The target is an EthD domain-containing protein from Actinomycetes.

Target sequence: MTILYGTPTDPAAFREYYMQTHVPLARKMTGLTGWNLQWTDGNPDWILVAELYAEDKAAMDAVLASPEGRAASADLDNFVTGGVVFLTGEEEQVALS

Starting binder sequence: SRERFSVILRERDLEAFLEALEAFADYAEASSVEYRVTPRPGGYVEVDITIEGVDDGEIRFYFINEIFARFGAEVRIYN

This is the structural model for those sequences.
Amino acid sequence: MTILYGTPTDPAAFREYYMQTHVPLARKMTGLTGWNLQWTDGNPDWILVAELYAEDKAAMDAVLASPEGRAASADLDNFVTGGVVFLTGEEEQVALS
Amino acid sequence: SRERFSVILRERDLEAFLEALEAFADYAEASSVEYRVTPRPGGYVEVDITIEGVDDGEIRFYFINEIFARFGAEVRIYN
Repeated sequence: MTILYGTPTDPAAFREYYMQTHVPLARKMTGLTGWNLQWTDGNPDWILVAELYAEDKAAMDAVLASPEGRAASADLDNFVTGGVVFLTGEEEQVALS
Repeated sequence: SRERFSVILRERDLEAFLEALEAFADYAEASSVEYRVTPRPGGYVEVDITIEGVDDGEIRFYFINEIFARFGAEVRIYN
């Protein structure tokens, strides 16, 4: 699952809250196989791209429906001011030589 | 308060989605629920949703978990 966070009204406050409060809260979720963050570089529209991975769609659905998943989703109201987009899909790795 | 969402889902899932949306609005005691359905290529539809009278993280929780768990589509939340 990919999460695109829109550029907020206060980028420094967004980053501080995300790393200090949201991440510890969201780390209580179990069932993820990976979680990556990309802080964008100079993009005027997007501040952060989060990638969450699970074994399959059913595993992702279970994580999001859990009490911890619900708490993580509810916490977005505390720091998201530029909107948010959720995208689902299957990841394919490209072998590198 | 007023929340706006955009959801893209398969046309065959539209009736089930609207039923889920109405059930959520009743649960959350929304003062109004309005939506507009727009056709999309490939057998998809876009549903633009405005909900009033529910203004906490509970509305985002229900949309994220119900939409992704049941319909597997794109969800956009406007602020």

All the structures here are computed rather than measured, so take every effect on binding as a prediction.

## Mutant 1

We begin by changing the binder's alanine 73 to glycine and isoleucine 77 to valine. The predicted effect on binding, judged against our starting template, is a reduction. Loop residue Ala73 only grazes the target, while strand residue Ile77 rests against target Val84 and shares a backbone hydrogen bond with it. The mutant has no reliable pose, so lost packing or a floppier loop is only a guess.

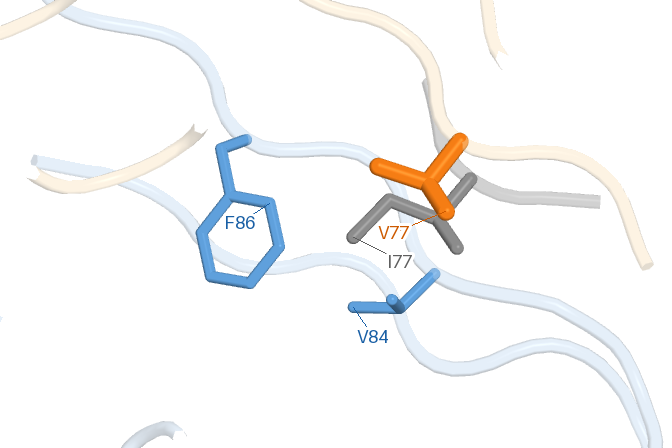
Isoleucine 77 to valine, overlaid on the template's pose, with the old side chain gray, the new one orange, and target Val84 and Phe86 blue. Dashes in these pictures mark polar contacts in a single prediction; the text follows the consensus of the predictions, so the two can differ.

## Mutant 2

With phenylalanine 61 to glutamate and glycine 72 to glutamine, predicted binding weakens. In the template, Phe61 on helix 2 leans on target Arg70, and the loop backbone at Gly72 hydrogen-bonds to target Thr88. You might expect glutamate to suit a nearby arginine, but this mutant cannot be placed with confidence, so we have no evidence of that pairing.

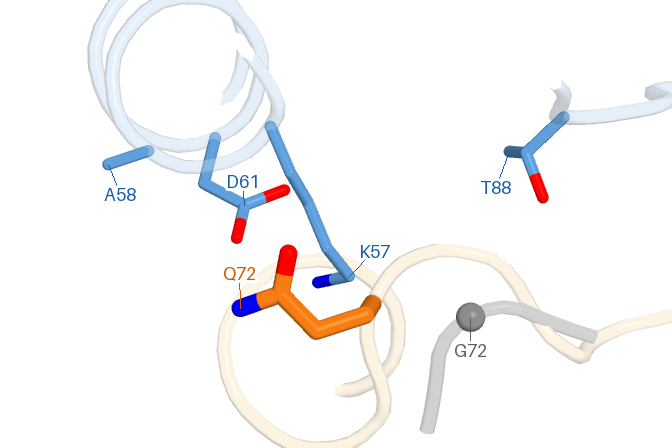
Glycine 72 to glutamine, overlaid on the template's pose, near target Lys57, Asp61 and Thr88.

## Mutant 3

Now take glycine 57 to alanine and phenylalanine 61 to histidine: this pair lowers predicted affinity. Both sit on helix 2, where the template's Gly57 backbone hydrogen-bonds to target Asp77 and its Phe61 meets target Arg70. No dependable pose emerges to show what replaces those contacts, and we keep the template.

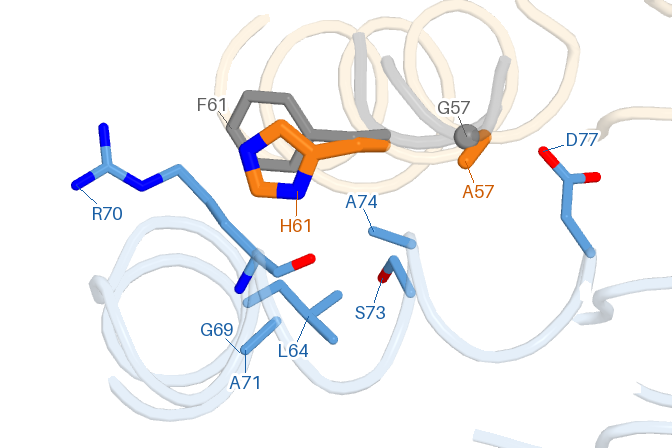
Glycine 57 to alanine and phenylalanine 61 to histidine, overlaid on the template's pose, near target Arg70, Ser73, Ala74 and Asp77.

## Mutant 4

If we change glutamate 74 to aspartate and valine 75 to isoleucine, binding is expected to go down. On the binder's strand 4, Glu74 lies across target Val85 and Leu87, and Val75 pairs backbone to backbone with target Phe86. Shortening one side chain and enlarging its neighbor may disturb that fit, though the mutant's placement is too uncertain to tell.

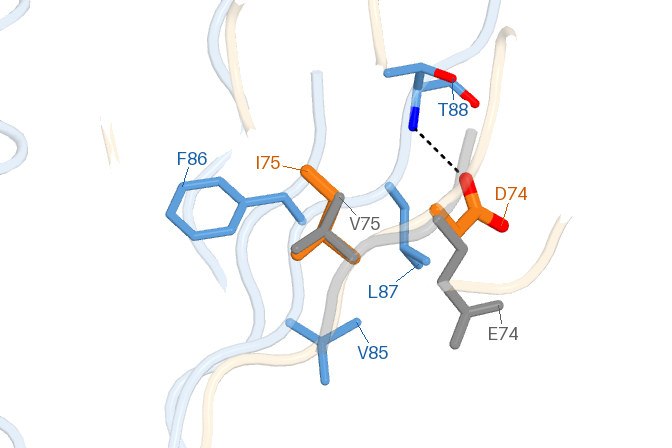
Glutamate 74 to aspartate and valine 75 to isoleucine, beside target Val85, Phe86 and Leu87.

## Mutant 5

Following phenylalanine 61 to histidine and phenylalanine 68 to isoleucine, the binder is predicted to hold the target far more tightly. Where Phe61 touched target Arg70, His61 nestles against target Ser73 and Ala74, hydrogen-bonding to the Ser73 backbone and to Asp77. A polar ring plausibly suits these partners better than a purely hydrocarbon one. Binder Tyr62 picks up target Arg70, while binder Arg60 loses its packing against target Asp77.

Further along helix 2, Ile68 keeps target Leu64 and Phe86 but gives up Met1, Thr88 and a backbone hydrogen bond to Lys57. Neither edit gets sole credit, especially as His61 also appeared in mutant 3. We carry both forward as the new template.

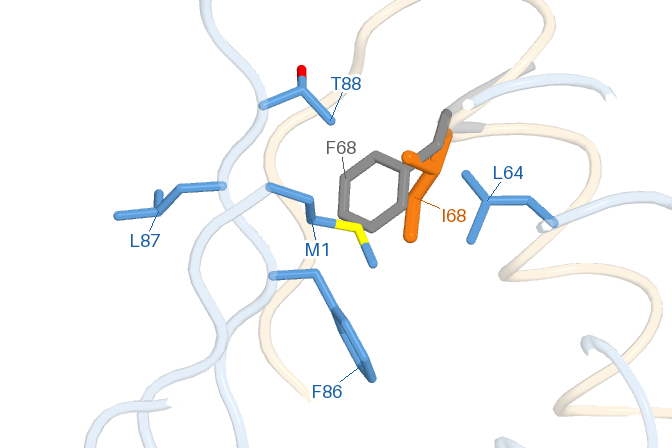
Phenylalanine 68 to isoleucine, among target Met1, Leu64, Phe86 and Thr88.

## Mutant 6

Next come glycine 57 to lysine and glutamate 74 to tyrosine. Their computed effect on binding is a large reduction. The template's Gly57 just brushes target Asp77, and its Glu74 covers target Val85 and Leu87. Lysine could in principle pair with the aspartate, but there is no trustworthy pose to inspect. Either larger side chain may be hard to accommodate.

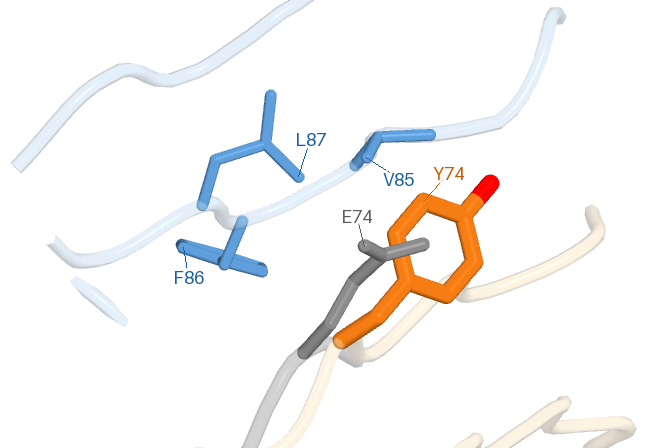
Glutamate 74 to tyrosine, beside target Val85, Phe86 and Leu87.

## Mutant 7

With glycine 57 to alanine and tyrosine 62 to alanine, predicted binding improves greatly. Gly57 hardly reached target Asp77, whereas Ala57 sits against both that residue and target Ala74. Ala62 keeps the contact tyrosine made with target Arg70, although binder Asn79 loses its hydrogen bond to the backbone of target Val80.

Alanine favors helices, and its methyl group may be the right size for both spots, but we cannot separate the edits. Ala57 and His61 fared worse together in mutant 3, so their neighbors seem to matter. Both alanines join the template.

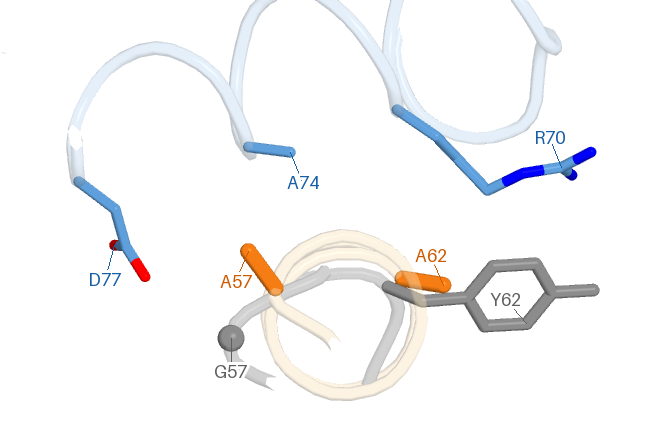
Glycine 57 to alanine and tyrosine 62 to alanine, with target Arg70, Ala74 and Asp77.

## Mutant 8

Consider histidine 61 to tyrosine with glutamate 74 to leucine: modeled affinity weakens. Tyr61 retains target Ser73, Ala74 and the hydrogen bond to Asp77, and adds Leu76, but loses the bond to the Ser73 backbone. Leu74 touches target Val85 and Leu87, as glutamate did. Binder Glu3 also ends up near target Asp77, so repulsion between like charges may contribute.

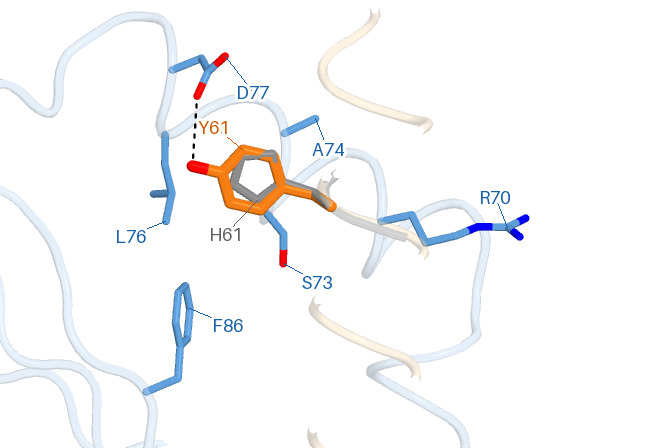
Histidine 61 to tyrosine, among target Ser73, Ala74, Leu76 and Asp77.

## Mutant 9

If we change histidine 61 to arginine and alanine 62 to isoleucine, binding is predicted to fall sharply. At stake are His61's hydrogen bonds to target Ser73 and Asp77, and Ala62's contact with target Arg70. A long arginine beside a branched isoleucine may crowd this helix face, but without a credible pose that remains an inference.

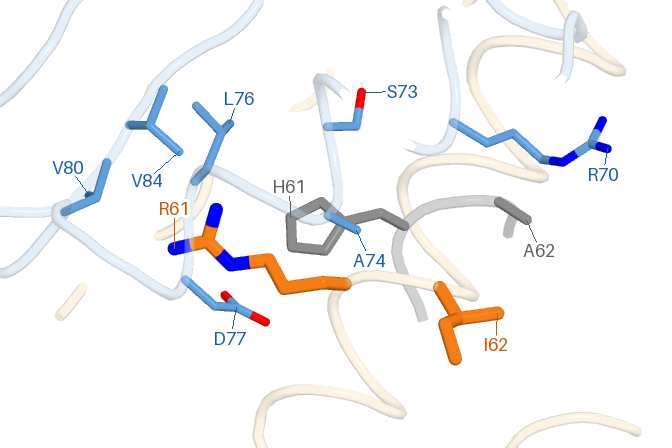
Histidine 61 to arginine and alanine 62 to isoleucine, near target Arg70, Ser73 and Asp77.

## Mutant 10

Following glutamate 19 to arginine and histidine 61 to tyrosine, the mutant is expected to bind about as tightly as the template. Binder position 19, on helix 1, makes no lasting target contact either way. Tyr61 drops the hydrogen bond to target Ser73, keeps the one to Asp77, and adds packing against Leu76 and Asp77. That may be an even trade, and the template stays.

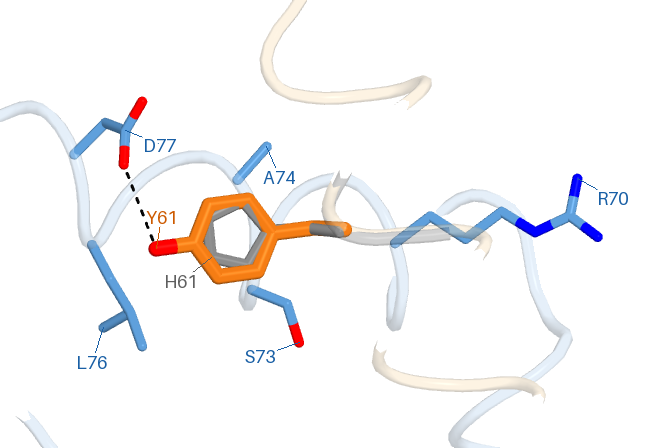
Histidine 61 to tyrosine, with target Ser73, Ala74, Leu76 and Asp77.

## Mutant 11

Here we change asparagine 65 to serine and glutamate 74 to aspartate. The predicted effect is a reduction in binding. On helix 2, Asn65 hydrogen-bonds to target Ser73 and the backbone of target Leu64. Serine still touches Leu64 but makes neither bond, perhaps for lack of reach.

Binder Asp74 keeps target Leu87 and exchanges Val85 for hydrogen bonds to Thr88. Meanwhile, binder His61 gains target Leu76, and binder Ile68 loses target Leu64. Apparently the new contacts do not repay the losses.

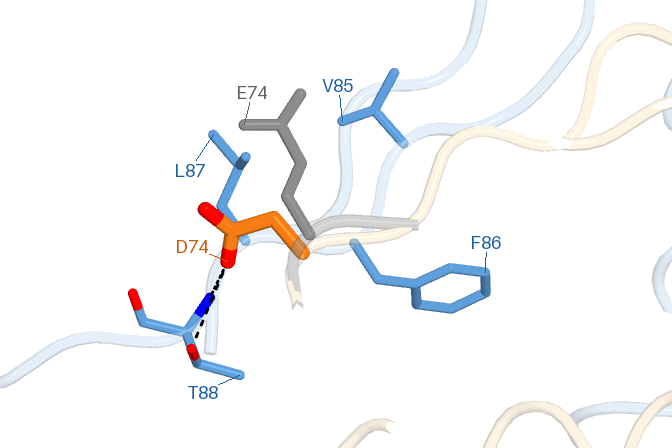
Glutamate 74 to aspartate, beside target Val85, Leu87 and Thr88.

## Mutant 12

With alanine 69 to valine and glycine 72 to asparagine, computed binding holds about steady. On helix 2, Val69 preserves alanine's backbone hydrogen bond to target Lys57 and its contact with Asp61, and also reaches Leu64. In the loop, Gly72 skimmed target Thr88, whereas Asn72 hydrogen-bonds to target Lys57. These added contacts bring no clear benefit, so neither edit is kept.

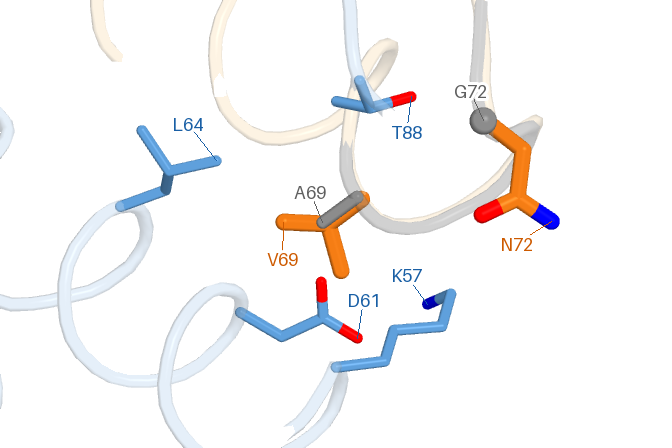
Alanine 69 to valine and glycine 72 to asparagine, with target Lys57, Asp61, Leu64 and Thr88.

## Mutant 13

Now look at alanine 62 to leucine and tyrosine 78 to histidine: predicted affinity drops. Leu62 meets target Arg70, just as alanine did. Binder loop residue Tyr78 had only a glancing contact with target Gly83, and histidine has no consistent partner. These small differences do not really explain the result.

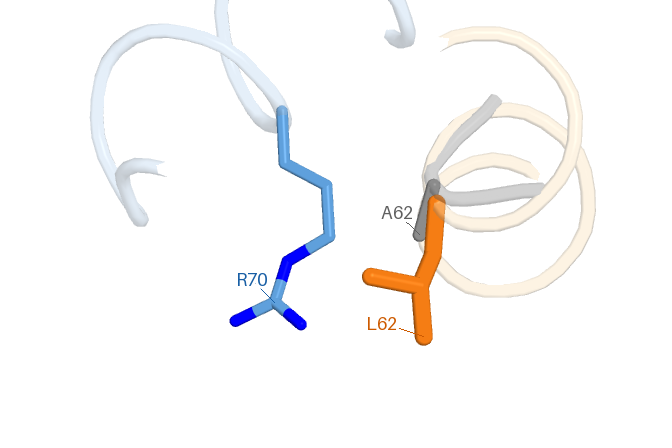
Alanine 62 to leucine, beside target Arg70.

## Mutant 14

If we change alanine 62 to tyrosine and alanine 69 to glycine, binding is expected to go down steeply. The template's Ala62 contacts target Arg70, and its Ala69 engages target Lys57 and Asp61. The mutant finds no convincing pose. Glycine may loosen the helix, and tyrosine undoes part of mutant 7, so either could contribute.

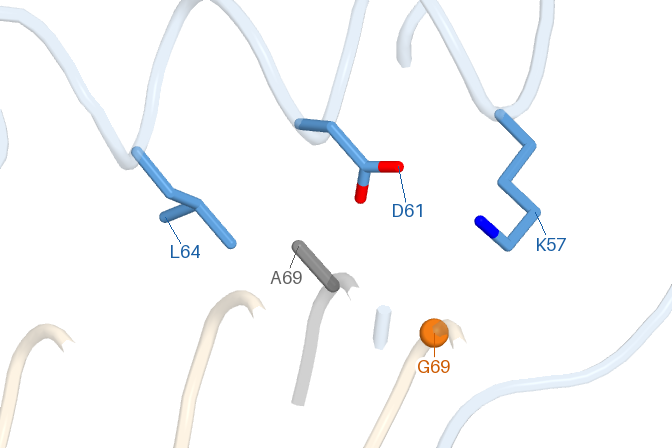
Alanine 69 to glycine, near target Lys57, Asp61 and Leu64.

## Mutant 15

Following histidine 61 to tyrosine and isoleucine 67 to valine, predicted binding is about as tight as the template's. Binder position 67 is on helix 2, but neither side chain there steadily touches the target. Tyr61 again exchanges the hydrogen bond to target Ser73 for packing against Leu76 and Asp77, while still bonding to Asp77. Tyrosine looks tolerable, but we keep the template.

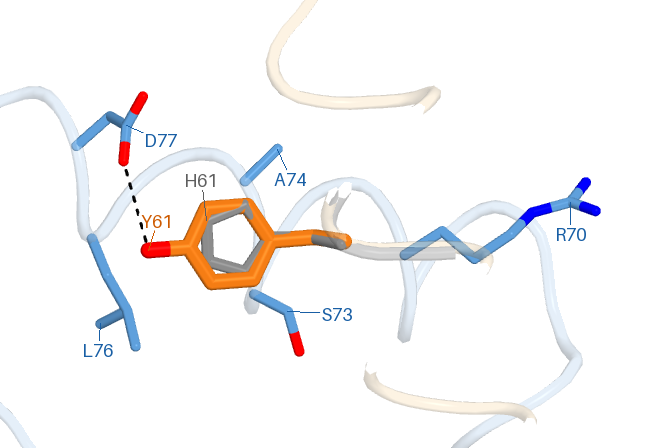
Histidine 61 to tyrosine, near target Ser73, Ala74, Leu76 and Asp77.

## Mutant 16

We change asparagine 65 to serine and isoleucine 68 to glutamate. The modeled effect on binding is a large reduction. The template's Asn65 hydrogen-bonds to target Leu64 and Ser73, and its Ile68 lies against target Leu64 and Phe86. The new pose is uncertain, but serine lost those bonds in mutant 11, and putting a charge against that hydrophobic patch is probably costly.

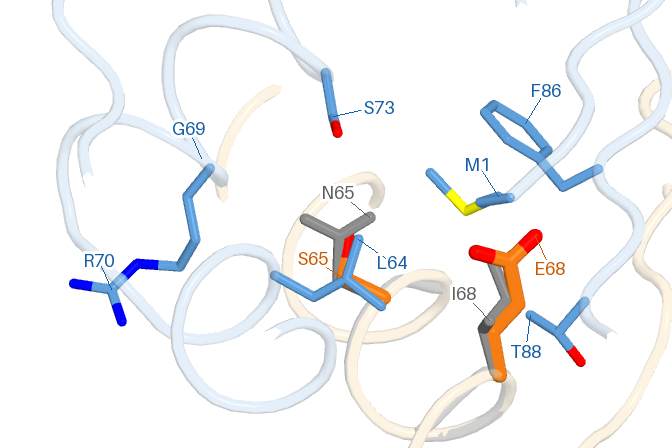
Asparagine 65 to serine and isoleucine 68 to glutamate, overlaid on the template's pose, near target Leu64, Ser73 and Phe86.

## What the predictions favor

The best design overall is mutant 7, predicted to bind far better than the start. It carries glycine 57 to alanine, phenylalanine 61 to histidine, tyrosine 62 to alanine and phenylalanine 68 to isoleucine.

Its sequence: SRERFSVILRERDLEAFLEALEAFADYAEASSVEYRVTPRPGGYVEVDITIEGVDDAEIRHAFINEIIARFGAEVRIYN

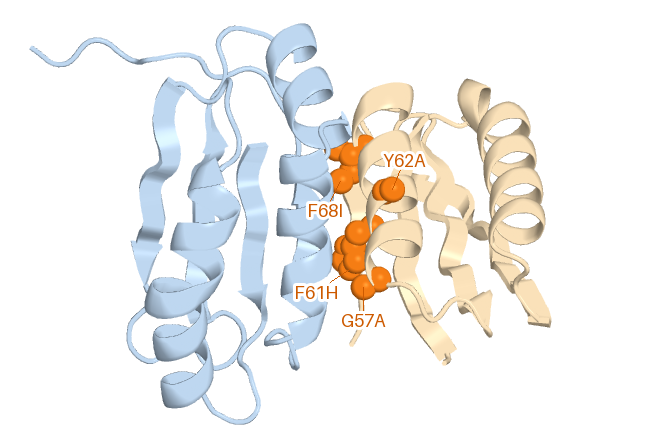
The whole final complex, with the target pale blue, the binder pale orange, and side chains that differ from the start as orange spheres.

So what does this target want? The predictions favor a helix and a strand working together. On the binder's helix 2, they favor alanine at 57 and 62, and a hydrogen-bonding ring at 61, where histidine reaches target Ser73 and Asp77 and tyrosine can be comparable. Binder Arg60 adds a salt bridge to that aspartate. They also favor asparagine's amide at 65, a hydrophobic isoleucine at 68 against target Leu64 and Phe86, and alanine or valine at 69.

On strand 4, binder Val75 and Ile77 pair their backbones with target Phe86 and Val84, while binder Glu74 spans target Val85 and Leu87. Every mutant that altered one of those three ranked lower.

Because the edits came in pairs, the warnings are tentative. The predictions lean against long positive side chains at binder positions 57 and 61, bulk at 62, serine at 65, a negative charge at 68, and glycine at 69.